# Shaping a minibinder for a DUF2249 protein

The target is a DUF2249 domain-containing protein from Actinomycetota.

Target sequence: MPSDPTTSSLTRVLTRALRGLGEAGYPDDASRLAAAGWVALRRTHPVEARQLNGLLHYLARLPEQTEPATDEPKESTVTTEDKQLDVRAELPARRHELIFATYAGLAPGEAFVLINDHDPKPLYYQFSAEHADAFSWEYLEQGPATWRVRIGHTGEGAPTAEA

Starting binder: MKEKTKKVLKKLAKIYKENPLGQDYYGLISDEVAKFMKENGMEVSDKPIQDFIEDHWEEIEKLIQ

Computed backbone of the complex, before any changes:
């Protein structure tokens, strides 16, 4: 679908507003909203959604050291049975498809280790927006050259009720 | 000057077209903008790169189609 002027204009305004929120010290909140917008737009307004995807990458590079809620270093608890997905040699265009296809192939309780050449923080927010409470995310290695993240399938509808 | 900018925007649009849903294509975008900025004596850091993309987004959108 080609972009339409109203959606294009609103998405540009949203992008600038969320950038401002992130620069004001709230990059986690801004990233969650940008990912939600990306999910809402990507099937019907893919051109506009690209702005929000780009914003996620910008927000991840801001100097503030805000870690995702599920970001815990667990170097001592790595399980060697998890399959590994090394995307460092893959073309950028193919990385998203491979990662999400690998996740879709997991049974509940299974996991894989993503090996990347940079912090895949934008991906965390996209998983959060698409698979809330159905995935787990654990940093095993945090650069500078190699990033390892254990991504697991926790089962749908985890009973973490918010009152 | 205007012609050089138009050339880089065409390069960016090509990357966006070839990576419709890719997560990691942004590194390709930012690298092209950084290269353009360096060649033209502009500041190369995250904020100016994002400013460039946002300021030219309407033209990039037209070129993606």
């Amino acid at each position: 679908m080609p972009s339409d002027p109203t959606t294009s204009s609103l998405t540009r305004v949203l992008t600038r507003a969320l950038r401002g929120l992130g620069e004001a010290g709230y990059p986690d909140d801004a990233s969650r909203l940008a990912a939600a917008g990306w999910v809402a737009l990507r099937r019907t307004h893919p051109v506009e959604a690209r702005q929000l995807n780009g914003l996620l990458h910008y927000l991840a590079r801001l100097p503030e050291q805000t870690e995702p809620a599920t970001d815990e270093p667990k170097e001592s608890t790595v399980t060697t049975e998890d399959k590994q997905l090394d995307v460092r040699a893959e073309l950028p265009a193919r990385r998203h498809e491979l990662i999400f296809a690998t996740y879709a192939g997991l049974a509940p309780g299974e996991a894989f280790v993503l090996i990347n050449d940079h912090d895949p923080k934008p991906l965390y927010y996209q998983f959060s927006a698409e698979h809330a409470d159905a995935f787990s995310w654990e940093y095993l290695e945090q650069g500078p050259a190699t990033w390892r993240v254990r991504i697991g399938h926790t089962g749908e509808g985890a009973p973490t009720a918010e009152a | 000057m205007k012609e050089k900018t138009k050339k880089v925007l065409k390069k960016l649009a090509k990357i966006y077209k070839e990576n419709p849903l890719g997560q990691d294509y942004y590194g390709l975008i930012s690298d092209e903008v950084a290269k353009f900025m360096k060649e033209n004596g502009m500041e190369v850091s995250d904020k100016p790169i994002q400013d460039f993309i946002e300021d030219h987004w309407e033209e990039i959108e037209k070129l993606i189609q």

Every structure and binding effect described here is inferred by computation, and none has been observed in an experiment.

## The binder's loop and helices

The first mutant is G22S/Q50Y/E61D. In the binder's loop, the backbone of G22 hydrogen-bonds to target N53. On its third helix, Q50 rests against target R19 and Y58, while E61 bonds to target S8 and touches V47.

The mutant comes out far behind the start in the prediction. It has no reliable placement on the target, so the contacts cannot say which mutation is responsible.

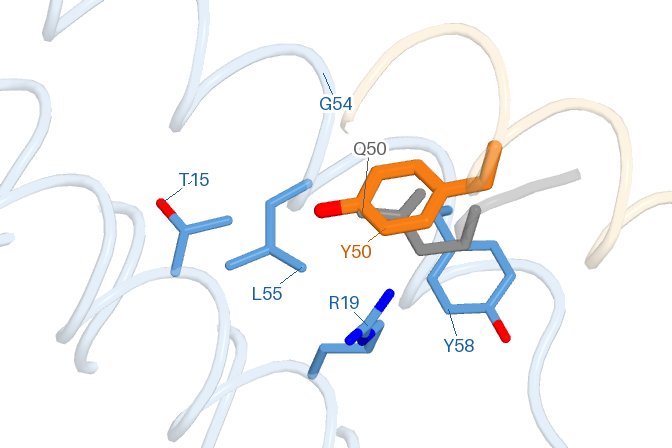
Q50Y near target T15, R19, L55 and Y58, with the old side chain gray, the new one orange and target residues blue. Each close-up shows one of several predicted models, with close polar atoms joined by dashes; the text counts only contacts that most of the models share.

Y16G/Q23R/L28G changes the loop and the helices on either side. Binder Y16 lies against target R50, Q23 meets target H57 and H96, and L28 grazes target P92.

This also falls far behind, with no trustworthy docked structure. Glycine is flexible and a poor helix former, so placing it in both helices may loosen the fold.

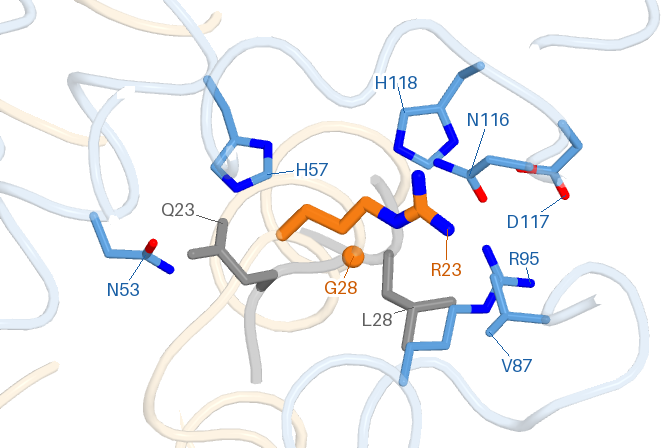
Q23R and L28G, overlaid on the earlier pose, near target N53, H57, R95 and H118.

Q50W/D51R alters neighbors on the third helix. Binder Q50 touches target R19 and Y58, and D51 forms a salt bridge with that same arginine.

The pair comes out ahead in the prediction and becomes the running best. W50 keeps the glutamine's partners and spreads onto target T15, G54 and L55, a largely nonpolar surface that plausibly suits a broad ring. R51 bridges to target E23, though it sits against the like-charged R19, and binder D55 loses its bridge to target R16. The added packing may outweigh those costs, but neither mutation is tested alone.

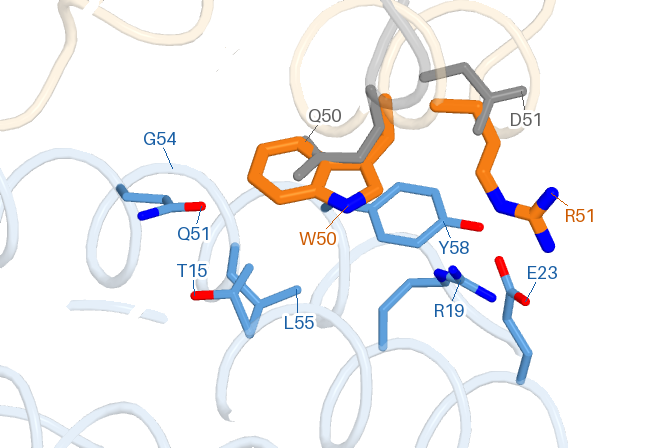
Q50W and D51R with target T15, R19, E23, G54, L55 and Y58.

Q23R/D24A lies within the loop. Binder Q23 hydrogen-bonds to target H96 and, through its backbone, H57. D24 makes a salt bridge with target R95, bonds to H118 and touches P92.

The prediction puts this mutant far behind the running best. R23 bonds to target H57 and H118, while A24 retains only the P92 contact. Removing an acid and adding a base probably suits the surroundings of target R95 poorly.

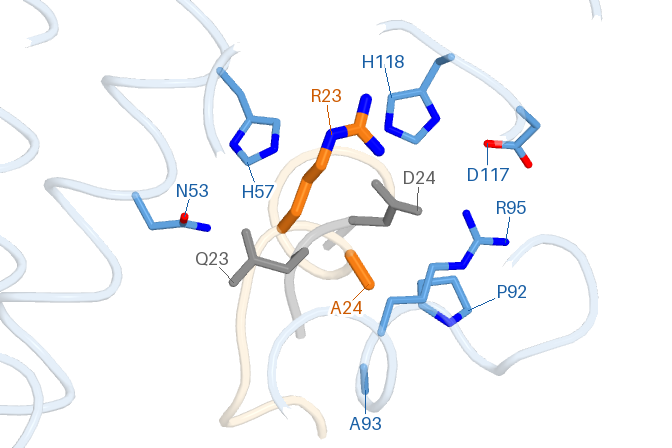
Q23R and D24A with target H57, P92, R95 and H118.

## Acids facing the target's arginines

In Y25I/E54W/E61R, the binder's second helix gives up a tyrosine that bonds to target N53 and the backbone of R50. On the third helix, E54 and E61 pair with target R19 and R12, respectively.

It finishes far behind, and its position on the target is uncertain. Neither salt bridge can survive these substitutions, and an arginine at 61 may repel target R12.

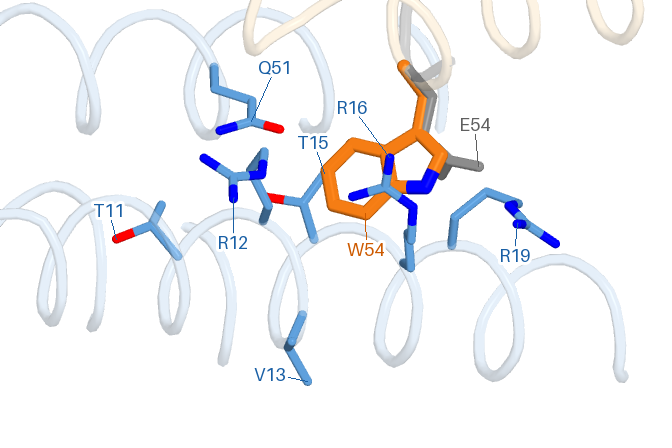
E54W, overlaid on the earlier pose, near target R12, T15, R16 and R19.

D46Y/R51M/E61D changes salt-bridging residues along the third helix: D46 pairs with target R61, R51 with target E23, and E61 with target R12.

Again the result is far behind, without a dependable model of the complex. Tyrosine and methionine are uncharged, so lost ion pairs are a reasonable suspect.

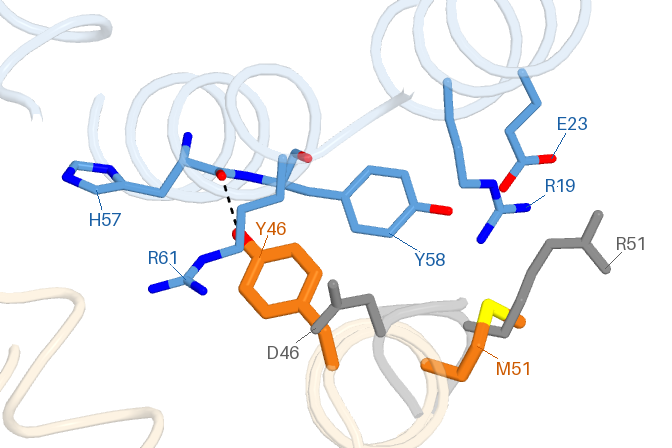
D46Y and R51M with target R19, E23, Y58 and R61.

Q23M/E54V/E61D replaces the loop's hydrogen-bond partner for target H96, along with the glutamates facing target R19 and R12.

This combination trails far behind and settles into no clear pose. Methionine lacks glutamine's polar amide, and valine is both uncharged and less comfortable in a helix. Either change could contribute.

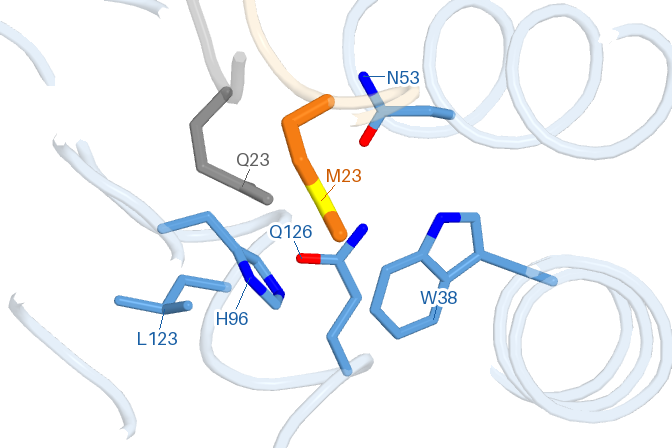
Q23M, overlaid on the earlier pose, near target W38, N53, H96 and Q126.

Q23F/D46T puts a ring where the binder's glutamine meets target H96, and a threonine where its aspartate meets target Y58 and R61.

The mutant lands far behind in the prediction. With no reliable new contacts to inspect, crowding at the loop and loss of the bridge to target R61 remain only possibilities.

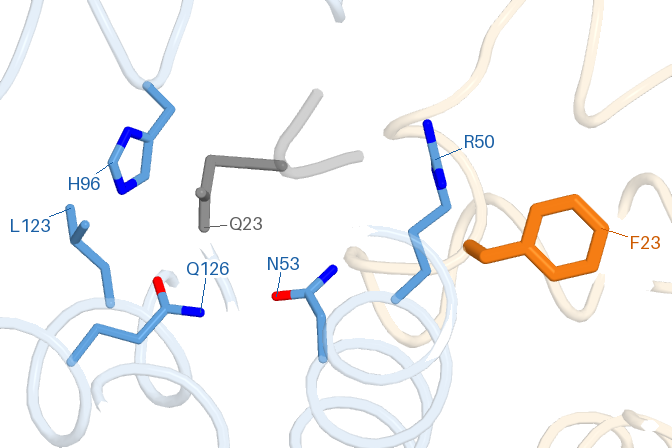
Q23F, overlaid on the earlier pose, near target N53, H96, L123 and Q126.

## Along the target helix from V47 to R61

Y16H/W57Y exchanges two binder aromatics. Y16 leans on target R50, while W57, on the third helix, spans target R12, V47, R50 and Q51.

The pair comes out far behind. H16 still touches target R50, but Y57 keeps only Q51. That shrunken footprint suggests that tryptophan's size matters at 57, although the histidine may share the blame.

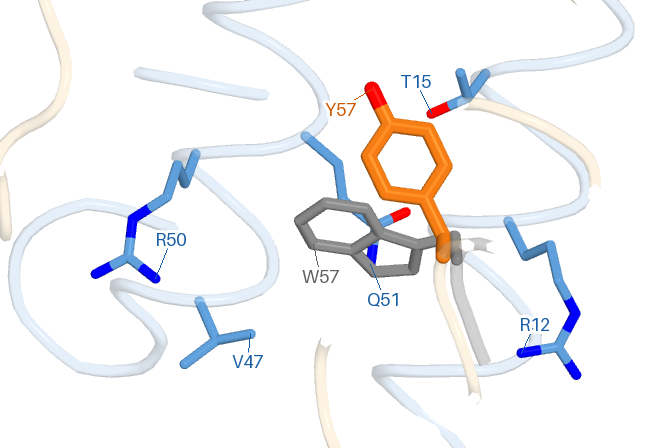
W57Y with target R12, V47, R50 and Q51.

Next is Y26F/K47F/E61A. Binder Y26, on the second helix, lies over target G54, H57 and R61. K47 only skims target E23 and Y58, and E61 bonds to target S8 and R12.

It ends up far behind, with no convincing placement. All three mutations remove polar groups, but the structure cannot tell us which loss matters.

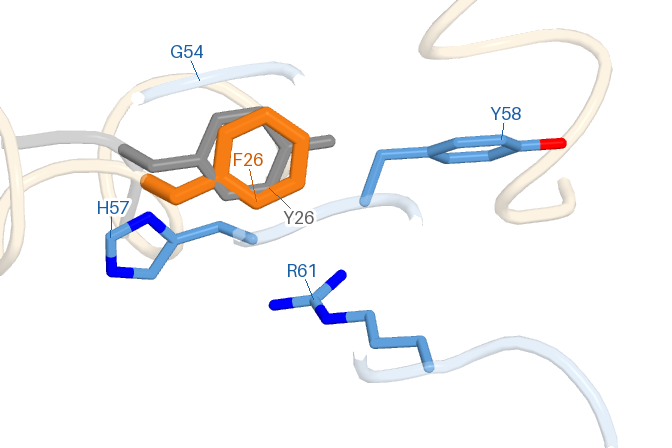
Y26F with target G54, H57, Y58 and R61.

W50F/E61D keeps the chemical class at both binder positions. W50 covers target T15, R19, G54, L55 and Y58, and E61 reaches target S8, R12 and V47.

The prediction places it behind the running best. F50 loses target G54, D61 keeps only target V47, and binder R51 no longer bridges to target E23. Both replacements seem to lack reach. Since this mutant still docks, E61D does not necessarily cause the uncertain poses seen earlier.

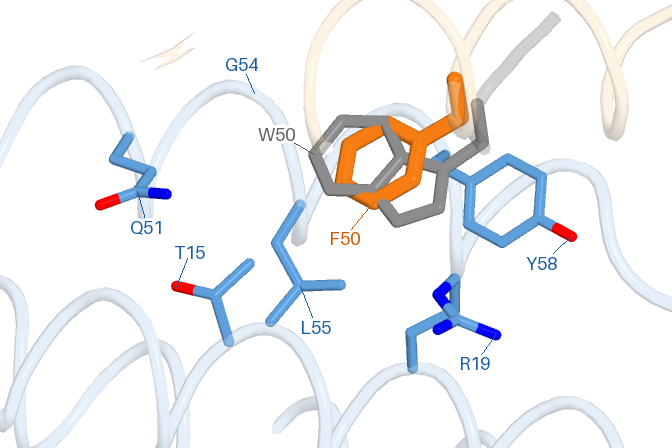
W50F with target T15, R19, G54, L55 and Y58.

Q23Y/W50H changes the loop glutamine that bonds to target H57 and H96, and the tryptophan lying across the target's L55 patch.

This one falls far behind. Y23 touches target H96 without either hydrogen bond, and H50 misses target T15 and G54. Binder D24 also loses its bridge to target R95, hinting that a bulky neighbor shifts the loop.

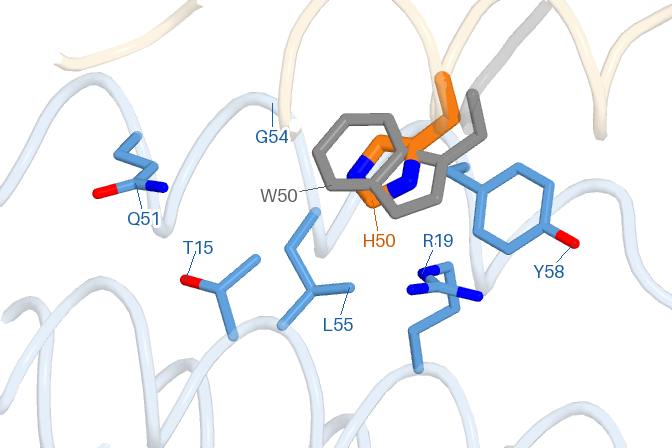
W50H with target T15, R19, G54, L55 and Y58.

Q23K/Y25F involves the same glutamine, with its bonds to target H57 and H96, and the binder tyrosine that bonds to target R50 and N53.

The mutant is far behind in the prediction. Those hydrogen bonds vanish, leaving K23 just brushing target H118 and F25 just brushing target N53. Binder D24, Y26 and W50 lose some packing too, so the polar contacts may help seat the wider interface.

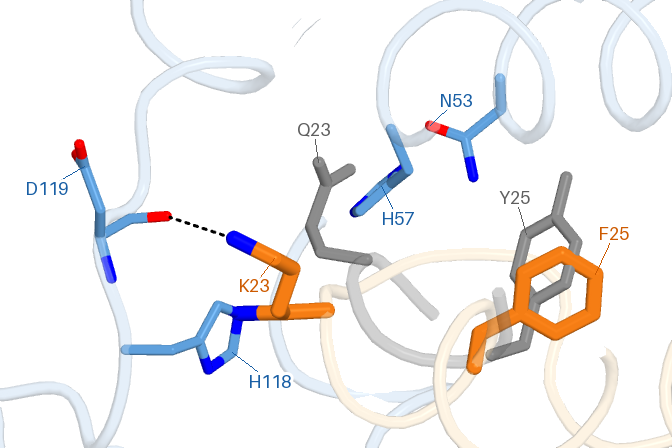
Q23K and Y25F near target N53, H57 and H118, with the old binder overlaid on the new pose.

E54D/E61M returns to the third helix. Binder E54 rests on target R16 and pairs with R19, while E61 engages target S8, R12 and V47.

It too comes out far behind, and no pose can be trusted. Aspartate may hold its charge too close to the backbone, and methionine cannot reproduce the polar contacts at 61.

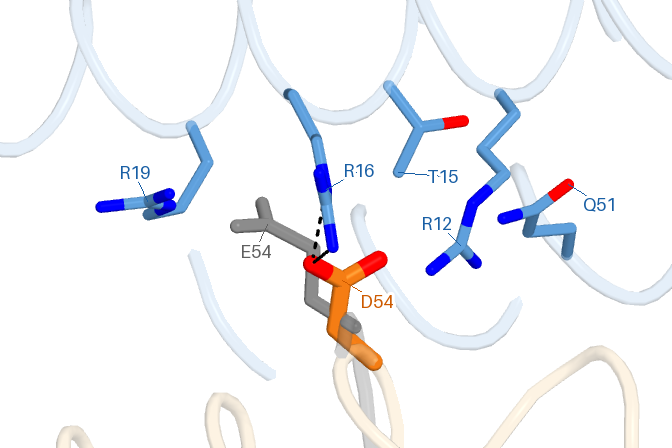
E54D with target R12, T15, R16 and R19.

W50M/E61Q puts a flexible chain in place of the ring on the target's L55 patch. It also neutralizes the binder glutamate that pairs with target R12 but sits near the like-charged E48.

Together they finish far behind. M50 touches only target L55 and Y58, whereas Q61 keeps target S8 and V47 and gains a hydrogen bond to E48. The reduced coverage at 50 looks the likelier cause, though the bridge from 61 to target R12 is gone too.

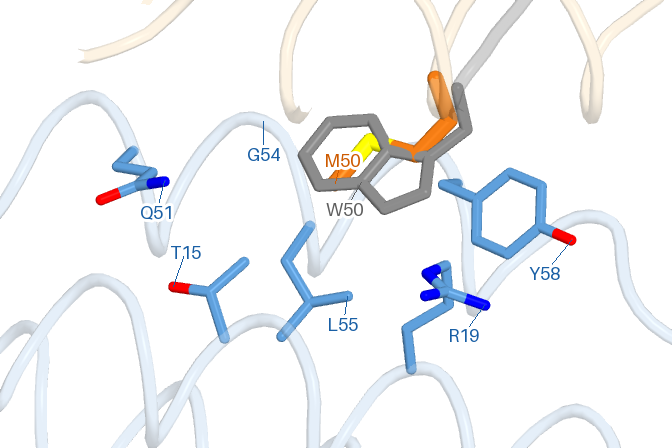
W50M with target T15, R19, G54, L55 and Y58.

## Around target H96 and the target's N-terminus

Q23T/P48A changes the binder residue bonded to target H57 and H96, plus a third-helix proline that has no consistent contact with the target.

This mutant comes out ahead, and both mutations join the running best. T23 touches target A93 and bonds through its backbone to N53, while binder L21 gains target R42 and P46. Some packing is lost, including that of W50 on target T15. A compact polar residue may let the loop settle differently, and alanine may steady the helix, but their effects are not separated.

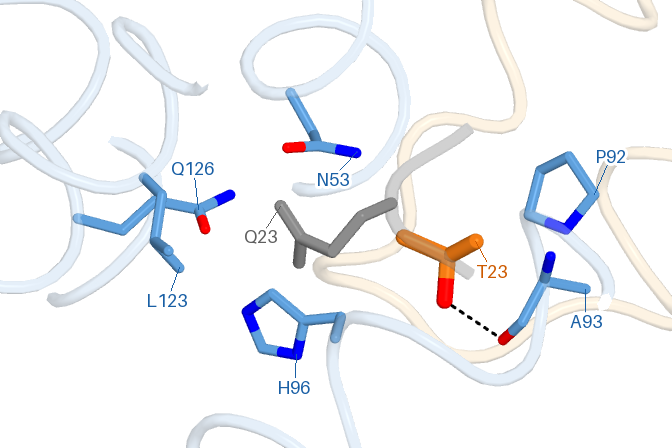
Q23T with target N53, A93, H96 and Q126.

L21H/G27N/E61Q spans the interface. Binder L21, in the loop, touches target R42, P46 and R50, and its backbone bonds to N53. G27, on the second helix, scarcely reaches target R61. E61 still bonds to target S8 and R12, close to E48.

The trio moves ahead in the prediction and is carried forward. N27 hydrogen-bonds to target R61, and Q61 bonds to target S3 and S8 without placing a negative charge beside E48. H21 only grazes target H96, but binder T23 now nestles against target W38 and N53. New hydrogen bonds and less repulsion could explain the gain. E61Q also appeared in the mutant with W50M, so it does not guarantee an advantage.

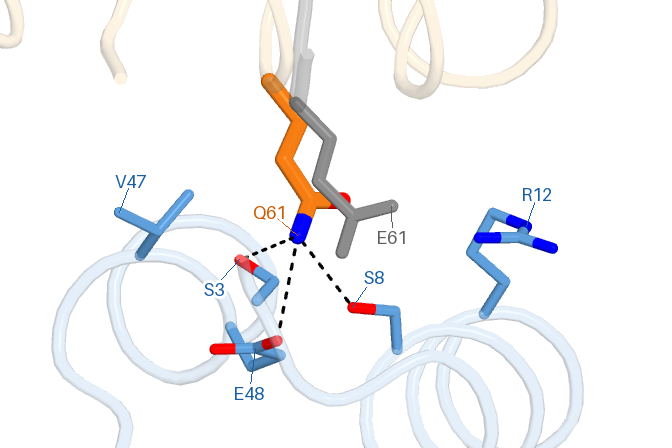
E61Q with target S3, S8, R12, V47 and E48.

T23L/Q65W alters the binder's loop and C-terminus. T23 sits among target W38, N53, H96 and Q126, with a hydrogen bond to H96, and Q65 bonds to target S3.

The prediction leaves it far behind the running best. L23 touches target H96 and L123 but loses the bonds to H96 and N53. W65 trades the S3 bond for contact with target M1, P2 and V47. Nonpolar contact apparently fails to repay the lost hydrogen bonds.

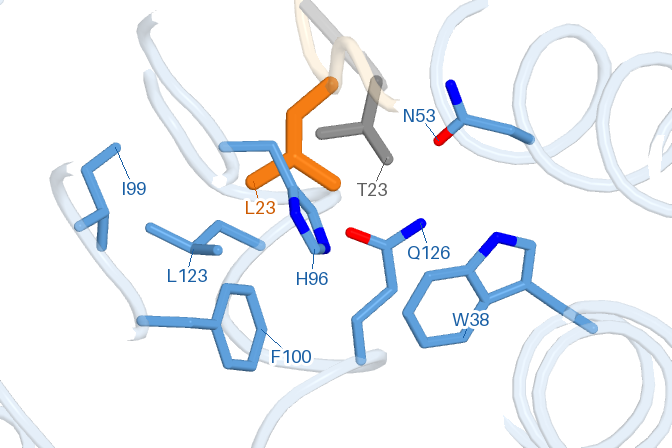
T23L with target W38, N53, H96, L123 and Q126.

S30Q/Q65I changes a second-helix serine at the fringe of target R61, and the terminal glutamine bonded to target S3.

It comes out behind. Q30 gains a hydrogen bond to target R61, but I65 merely skims target P2. In the binder's loop, P20 and T23 lose bonds to target R50 and H96, respectively. These losses probably outweigh the new bond.

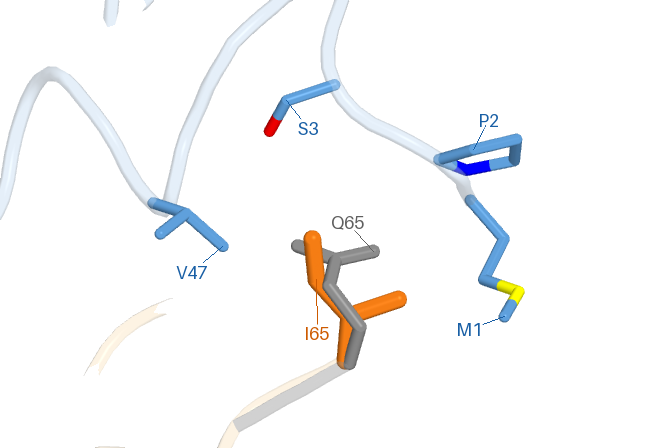
Q65I with target M1, P2, S3 and V47.

## The whole interface

The best design overall is L21H/Q23T/G27N/P48A/Q50W/D51R/E61Q. It comes out far ahead of the start in the prediction, with a confidently modelled interface.

Final binder: MKEKTKKVLKKLAKIYKENPHGTDYYNLISDEVAKFMKENGMEVSDKAIWRFIEDHWEEIQKLIQ

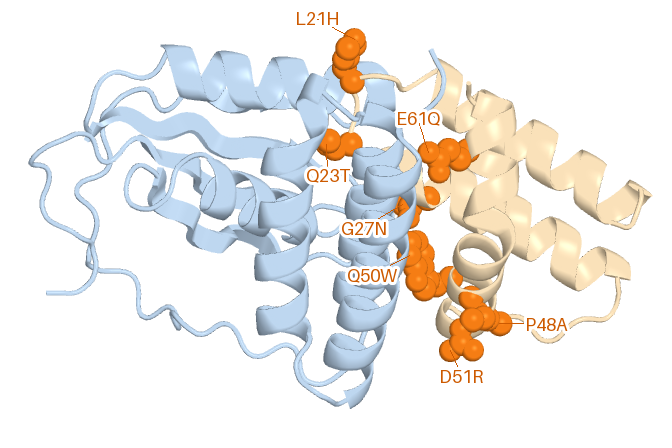
The final complex, with the target pale blue, the binder pale orange and side chains that differ from the start as orange spheres.

The predictions favor a binder whose third helix combines broad aromatic rings with acids. Tryptophan at 50 covers the target's G54, L55 and Y58 patch, and tryptophan at 57 spans target R12, V47, R50 and Q51. Around them, binder D46 pairs with target R61, E54 with target R16 and R19, and E58 with target R12. From the other helices, Y16 rests on target R50 and Y26 on target G54 and H57.

Elsewhere they favor hydrogen-bonding side chains: a compact threonine at 23 beside target H96, aspartate at 24 for target R95 and H118, asparagine at 27 for target R61, and glutamines at 61 and 65 for the target's N-terminal serines.

They disfavor smaller replacements for the tryptophans, bulky nonpolar or positive residues at 23, nonpolar residues at 65, and changes to the acids at 24, 46 and 54. Because every mutant combines mutations, these preferences are patterns across designs, and the share owed to any single residue remains an inference.